# Mutating a minibinder against a Geobacter lipoprotein

The starting design was a 76-residue minibinder set against a Geobacter lipoprotein, or possibly one domain of it.

Target sequence: MRKGLSAIVVGIALLGLDPCLPSDGVRGESGGGIIVPGQRIERFSIGDPAPDNRTLRTIRKSKGIGITTAGGIIGRITVSSPRYEVERNRLKAGATLAEVLRFYGRGEKTMKGSVIVLTYADQGVEFVIDPADERVRSITVFRPVVQKPSAEQYRKLYEHREKLKAK

Starting binder sequence: SKEDIMLYREAGLSRAENLRKWGSMVDRNAAEKFAAIWMEGDEAKSKEFKTKKELKKFIKKMYSLGYTQILLVPMD

Predicted complex (target, then binder):
């Protein structure tokens, strides 16, 4: 299983750079966060040891980042703030369903209570969408899953194959 | 050999990586004519192709439309 971006990239040349120069106290609201489908939101990575519950509450309160754990590890990471944008395509909370579909295609759509859940399992990203305005309420990342057919889908595909070959 | 090919998206691979893999699987197959079979909701649909070139154009389009699995069946 390939884990996200390639192995650690090192070798950033820092000559001529001042990586720690303090700004004049102004921290732009666009200290905005990066969502990396299937891998992480900001510094929180799928598969890492989970922080304890007090730390999880602090992260949710201070950063708006919800972390769901399984067996002591980070399993899902969710944001609802538009300050977090998906890497490359810049999708964020408030994006339209049409914008999501344009980038990712049709996805797996399910209805859960009063919301649409649009899942892209091979990419490890999921969008909760309000059906009233068809806009993204939240974005969740998780470990990507291979998209093999279900047993029933296999059966139907191969039944169709047999019909084609019989002619 | 002319074996069936089950195309599916690998976890975490980019569009370019998945399409390169799919194209390679088609190129290695000895058949030139194929049927592509995919699920549309609960029903299987199919389309036949006379050449690998036409087939590869179709599966790239299907990928872009969000389909995640396609069975390719040699027909020659």
């Amino acid at each position: 299983m390939r884990k996200g971006l390639s192995a650690i990239v090192v070798g950033i040349a820092l000559l001529g750079l001042d990586p720690c120069l303090p700004s004049d106290g102004v921290r732009g609201e666009s200290g905005g966060g990066i969502i990396v489908p299937g891998q992480r939101i900001e510094r929180f990575s799928i598969g890492d040891p989970a922080p304890d519950n007090r730390t999880l509450r602090t992260i949710r309160k201070s950063k708006g980042i919800g972390i769901t754990t399984a067996g002591g590890i980070i399993g899902r990471i969710t944001v609802s703030s538009p300050r977090y944008e998906v890497e490359r395509n810049r999708l964020k909370a408030g994006a339209t369903l049409a914008e999501v579909l344009r980038f990712y295609g049709r996805g797996e759509k399910t209805m859960k209570g009063s919301v649409i859940v649009l899942t892209y399992a091979d990419q490890g990203v999921e969008f909760v969408i309000d059906p009233a305005d068809e806009r993204v309420r939240s974005i969740t990342v998780f470990r990507p899953v291979v998209q093999k057919p279900s047993a029933e889908q296999y059966r139907k595909l191969y039944e169709h194959r047999e019909k084609l070959k019989a002619k | 050999s002319k074996e069936d090919i089950m195309l599916y998206r690998e976890a975490g691979l980019s569009r370019a990586e998945n399409l390169r893999k799919w194209g390679s699987m088609v190129d290695r197959n000895a058949a030139e004519k194929f049927a592509a079979i995919w699920m549309e909701g609960d029903e299987a649909k199919s389309k036949e192709f006379k050449t690998k070139k036409e087939l590869k154009k179709f599966i790239k389009k299907m990928y872009s439309l969000g389909y995640t699995q396609i069975l390719l069946v040699p027909m020659d």

All structures and changes in binding described here were computed, not measured.

The binder's strands lay against a target helix, with binder M6, I37, M39, L71 and V73 packed along target Y154 to K165. A binder loop, Y8 to L13, ran beside target P144 to K148 and made backbone hydrogen bonds with target D122 and Q147. Binder D4 and R9 formed salt bridges with target R161 and D122, respectively.

## R9→P and Q69→R

With R9→P and Q69→R, predicted binding was on par with that of the starting design. Proline gave up the salt bridge to target D122 but still packed there and kept the backbone bond to target Q147. Binder R69 packed against Q147, losing glutamine's hydrogen bond to its backbone. These exchanges may have balanced, and neither mutation was kept.

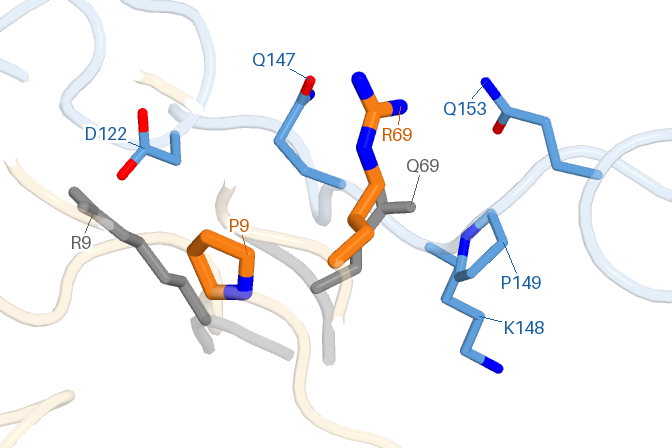
R9→P and Q69→R near target D122, Q147 and P149, with old side chains gray, new ones orange and target residues blue. Only one of the repeated predictions is pictured each time, with dashes for its possible hydrogen bonds; only those that persist from model to model count as bonds in the text.

## R9→P, D42→Q and S64→M

For predicted binding, combining R9→P, D42→Q and S64→M was inconsequential. Binder Q42 added a hydrogen bond to target K156, while M64 packed against target G105 and made a backbone bond with R106. However, binder position 9 lost both its salt bridge and its backbone bond to target Q147. The starting design remained in place.

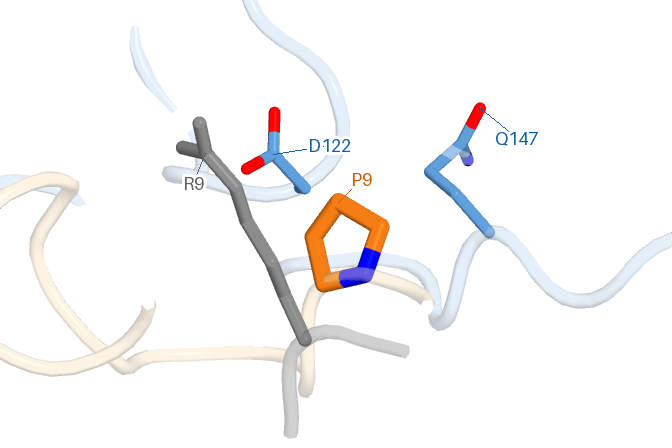
R9→P beside target D122 and Q147.

## R9→P, S64→M and Q69→R

Judged against the starting design, the R9→P, S64→M and Q69→R variant had a firmer predicted hold. Binder P9 kept the backbone bond to target Q147, and R69 hydrogen-bonded to both the backbone and side chain of that glutamine. Binder M64 packed on target G105, which serine had only grazed.

Only methionine distinguished this variant from the first, so it helped in this setting, although it had brought no net gain alongside P9 and Q42. All three mutations were carried forward.

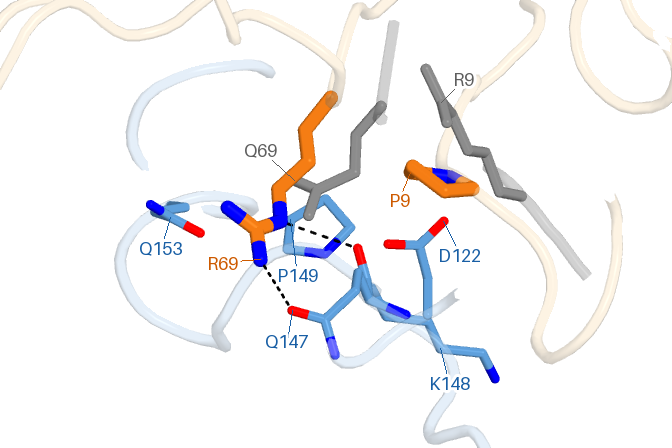
R9→P and Q69→R around target D122, Q147 and P149.

## D42→L and A44→I

After D42→L and A44→I, predicted binding was worse than that of the best design so far. Isoleucine reached target K156 as well as H160, but leucine lost the backbone bond to K156. Binder M39 and S46 also lost packing on target L157 and H160, respectively. The added hydrophobic bulk may have disturbed the fit along the helix, and both mutations were dropped.

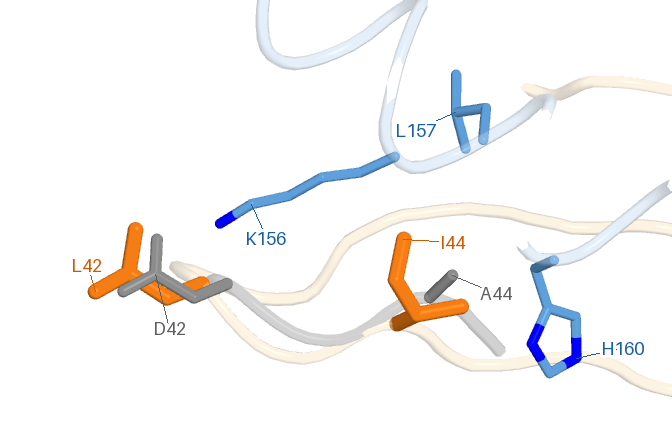
D42→L and A44→I facing target K156, L157 and H160.

## N18→Q and P74→H

N18→Q and P74→H together were strongly beneficial for predicted binding. Binder H74 retained proline's backbone bond to target K165 and added another hydrogen bond to it. Position 18 went from brushing target D122 to having no steady contact. Elsewhere, binder D42 gained a salt bridge with target K156, and R69 bonded to the backbone of target K148. These polar contacts plausibly contributed, though neither mutation was tested alone. Both were kept.

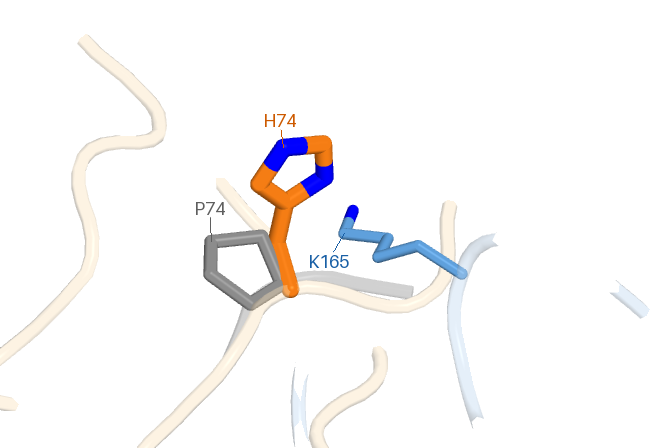
P74→H next to target K165.

## E10→K and Y63→L

The modelled hold of the E10→K and Y63→L variant was neither firmer nor looser than that of the best design so far. Binder position 10 only skimmed target D122 and V146 with either charge, and leucine lost tyrosine's faint contacts. Binder R15 traded a bond to the target F103 backbone for a salt bridge with D122. Both mutated positions seemed peripheral, and neither change was kept.

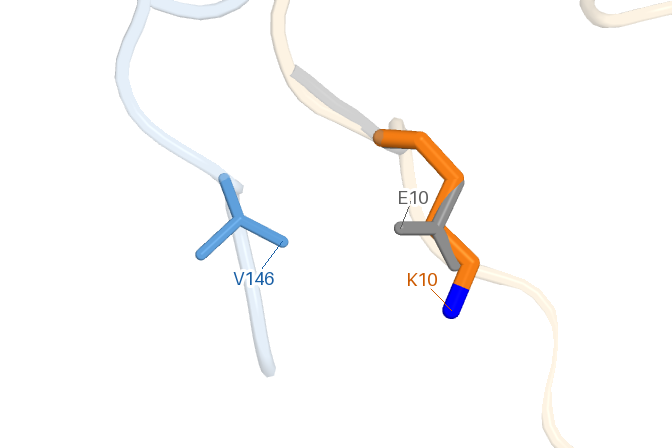
E10→K near target V146.

## A11→Y, G12→R and L71→D

With A11→Y, G12→R and L71→D, predicted binding was far worse than that of the best design so far, and the binder could not be placed reliably. Previously, binder A11 had packed on target P144 to V146, G12 had bonded to the D122 backbone, and L71 had rested on target L157, Y158 and R161. Crowding the loop or putting a charge into a hydrophobic contact could each explain the loss. The variant was discarded.

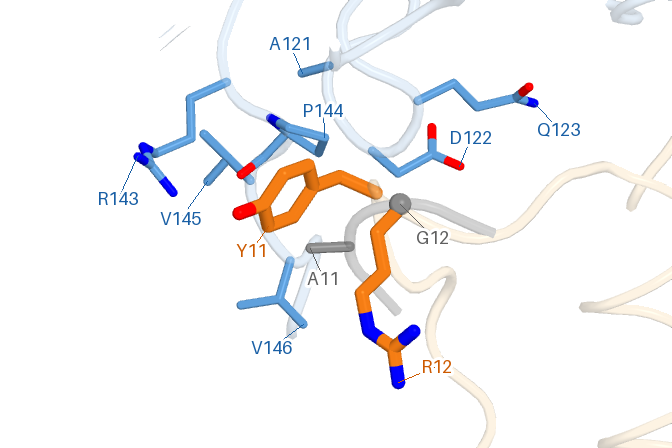
A11→Y and G12→R, laid onto the earlier design's pose, near target D122 and P144 to V146.

## E10→P and G12→Y

For predicted binding, the pairing of E10→P and G12→Y was harmful. Binder P10 remained marginal, while Y12 lost glycine's backbone bond to target D122 and found no stable contact in return. The salt bridge from binder D42 to target K156 also disappeared. Glycine permits close approaches and backbone angles that other residues resist, which may have mattered here. Neither mutation was retained.

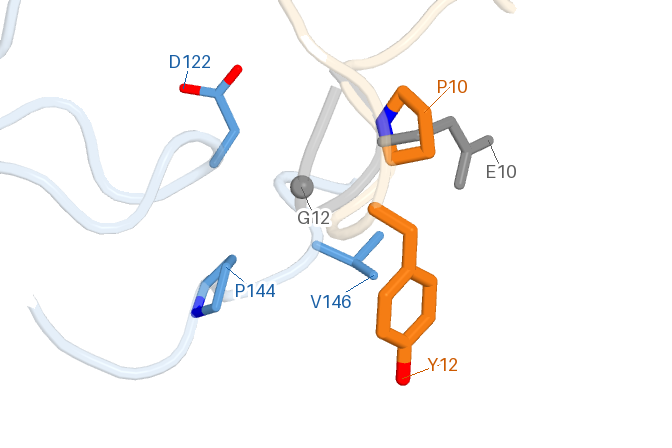
E10→P and G12→Y near target D122, P144 and V146.

## Y8→D and M64→F

Against the best design so far, the Y8→D and M64→F variant had a much looser predicted hold. Binder F64 reproduced methionine's contacts with target G105 and R106. Aspartate, however, lost the tyrosine's broad packing along target V146 to P149, and binder M6 lost its packing on target P149 and L157. Removal of the aromatic ring at position 8 was the likelier cause. The variant was set aside.

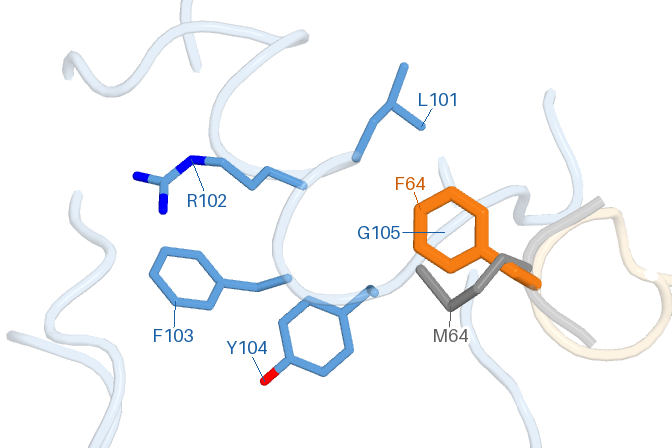
M64→F beside target L101 to G105.

## D42→R and R69→I

Predicted binding after D42→R and R69→I was worse than that of the best design so far. Binder R42 kept the backbone bond to target K156 but replaced a salt bridge with a pairing of like charges. Binder I69 packed only on target P149, since its nonpolar side chain could not reproduce arginine's hydrogen bonds to Q147 and K148. Either loss could have mattered, and both mutations were dropped.

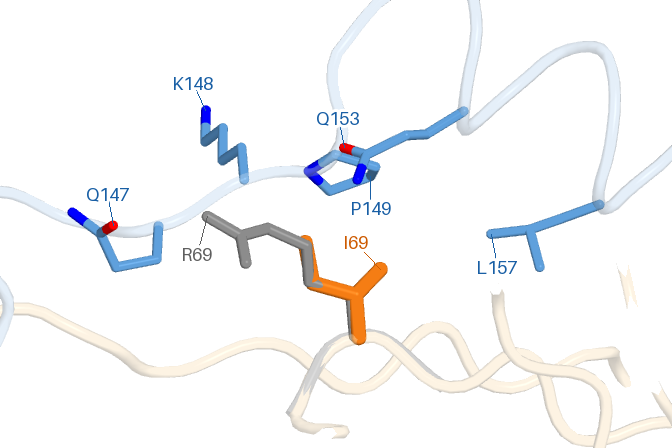
R69→I near target Q147, K148 and P149.

## Y63→L and R69→E

Y63→L combined with R69→E was predicted to harm binding. Binder L63 again made no lasting contact. Glutamate kept only the packing on target P149, and binder Y8 and P9 lost their contacts with target Q147. Because Y63→L had appeared in a neutral variant, position 69 was the more probable cause: a carboxylate cannot donate hydrogen bonds to backbone carbonyls as arginine can. Neither mutation was kept.

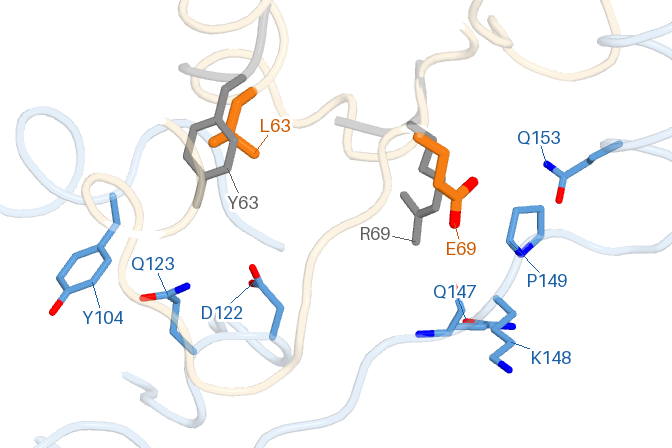
Y63→L and R69→E with target Y104, D122, Q123 and Q147 to P149.

## R15→P and D42→Q

The R15→P and D42→Q variant had a firmer modelled hold than the best design so far. Binder P15 exchanged a hydrogen bond to the target F103 backbone for packing on Y104, and proline rings often sit well against aromatic ones. Binder Q42 replaced the salt bridge to target K156 with a hydrogen bond and preserved the backbone bond. The contacts did not reveal how the gain was shared. Both mutations were carried forward.

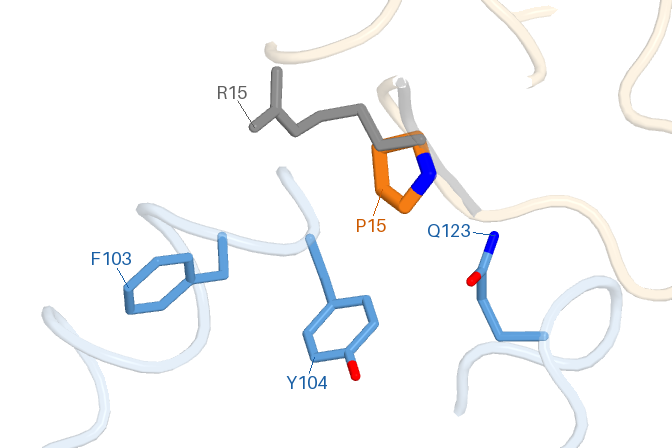
R15→P near target F103, Y104 and Q123.

## D4→E, A11→L and L71→M

With D4→E, A11→L and L71→M, predicted binding fell far below that of the best design so far. Binder E4 and M71 kept their predecessors' contacts with the target helix. Binder L11 shifted from target V145 to V146 while staying on P144, and the flanking P9 and G12 lost their backbone bonds to target Q147 and D122. The larger side chain may have pried the loop away. The variant was discarded.

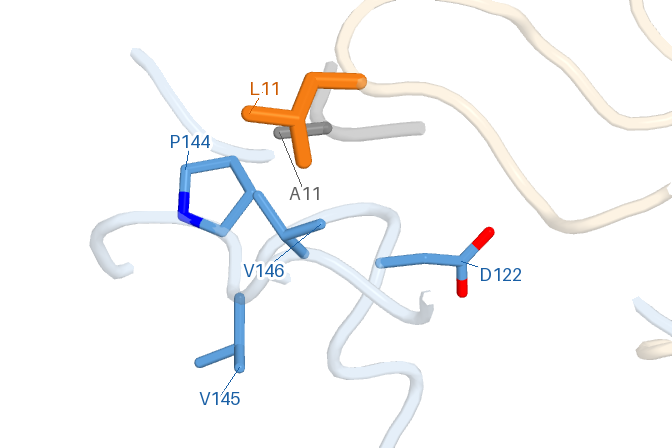
A11→L against target D122 and P144 to V146.

## A11→L, E48→K and V73→F

Together, A11→L, E48→K and V73→F were severely harmful to predicted binding. Binder K48, like the glutamate before it, hardly reached the target, while F73 added packing on target L164. Binder L11 covered target P144 to V146, yet P9 and G12 again lost their backbone bonds. The same damage with different companion mutations implicated leucine, and suggested that extra packing could not replace those bonds. None of the three was kept.

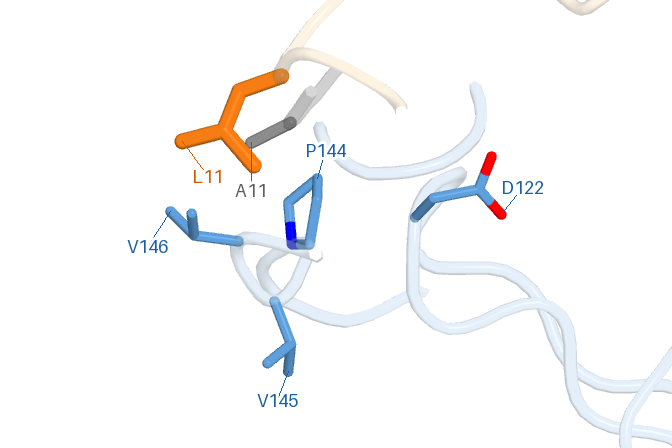
A11→L beside target P144, V145, V146 and D122.

## G12→N and M64→K

Judged against the best design so far, the G12→N and M64→K variant had a far looser predicted hold, with no dependable placement on the target. Binder G12 had bonded to the target D122 backbone, and M64 had sat against target G105 and R106. Asparagine may have crowded the loop, or lysine may have been poorly suited to a site near target arginines. Both mutations were dropped.

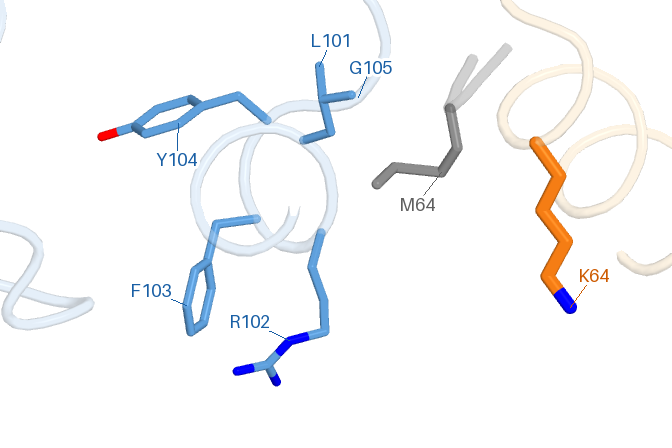
M64→K, laid onto the earlier design's pose, beside target L101 to G105.

## The best design and what the target favors

The best design overall carried R9→P, R15→P, N18→Q, D42→Q, S64→M, Q69→R and P74→H. It had a confidently modelled interface and was predicted to bind far better than the starting design.

Final binder sequence: SKEDIMLYPEAGLSPAEQLRKWGSMVDRNAAEKFAAIWMEGQEAKSKEFKTKKELKKFIKKMYMLGYTRILLVHMD

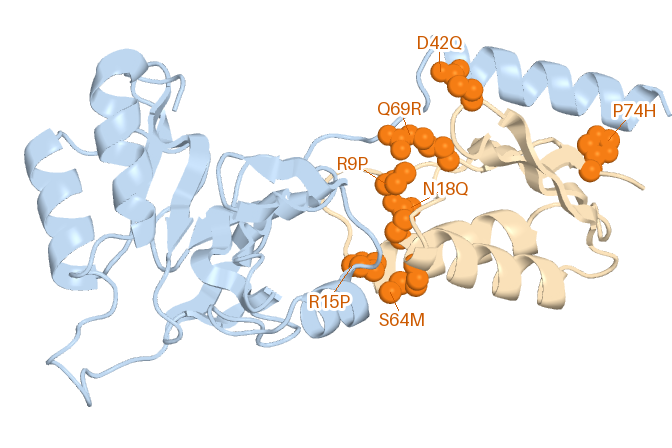
The final complex, with the target pale blue, the binder pale orange and side chains that differ from the start as orange spheres.

The predictions favored a closely seated binder loop, with a broad aromatic side chain at position 8 and backbone bonds from P9 to target Q147 and from G12 to target D122. Every variant that enlarged binder A11 or G12 fared worse, although always in company with other mutations.

Along the target helix, the favored design retained hydrophobic binder residues at 6, 37, 39, 71 and 73, and an acid at 4 facing target R161. Around these, the predictions favored hydrogen-bonding side chains: arginine at 69 for target Q147, glutamine or aspartate at 42 for K156, and histidine at 74 near K165, though only its backbone bond persisted in the final model. Binder P15 and M64 supplied nonpolar packing on target Y104 and G105.

On this evidence, the changes to avoid were bulk at binder 11 or 12, an acid at 8, loss of hydrogen-bond donors at 69 and, less certainly, a charge at 64 or 71, or leucine or arginine at 42.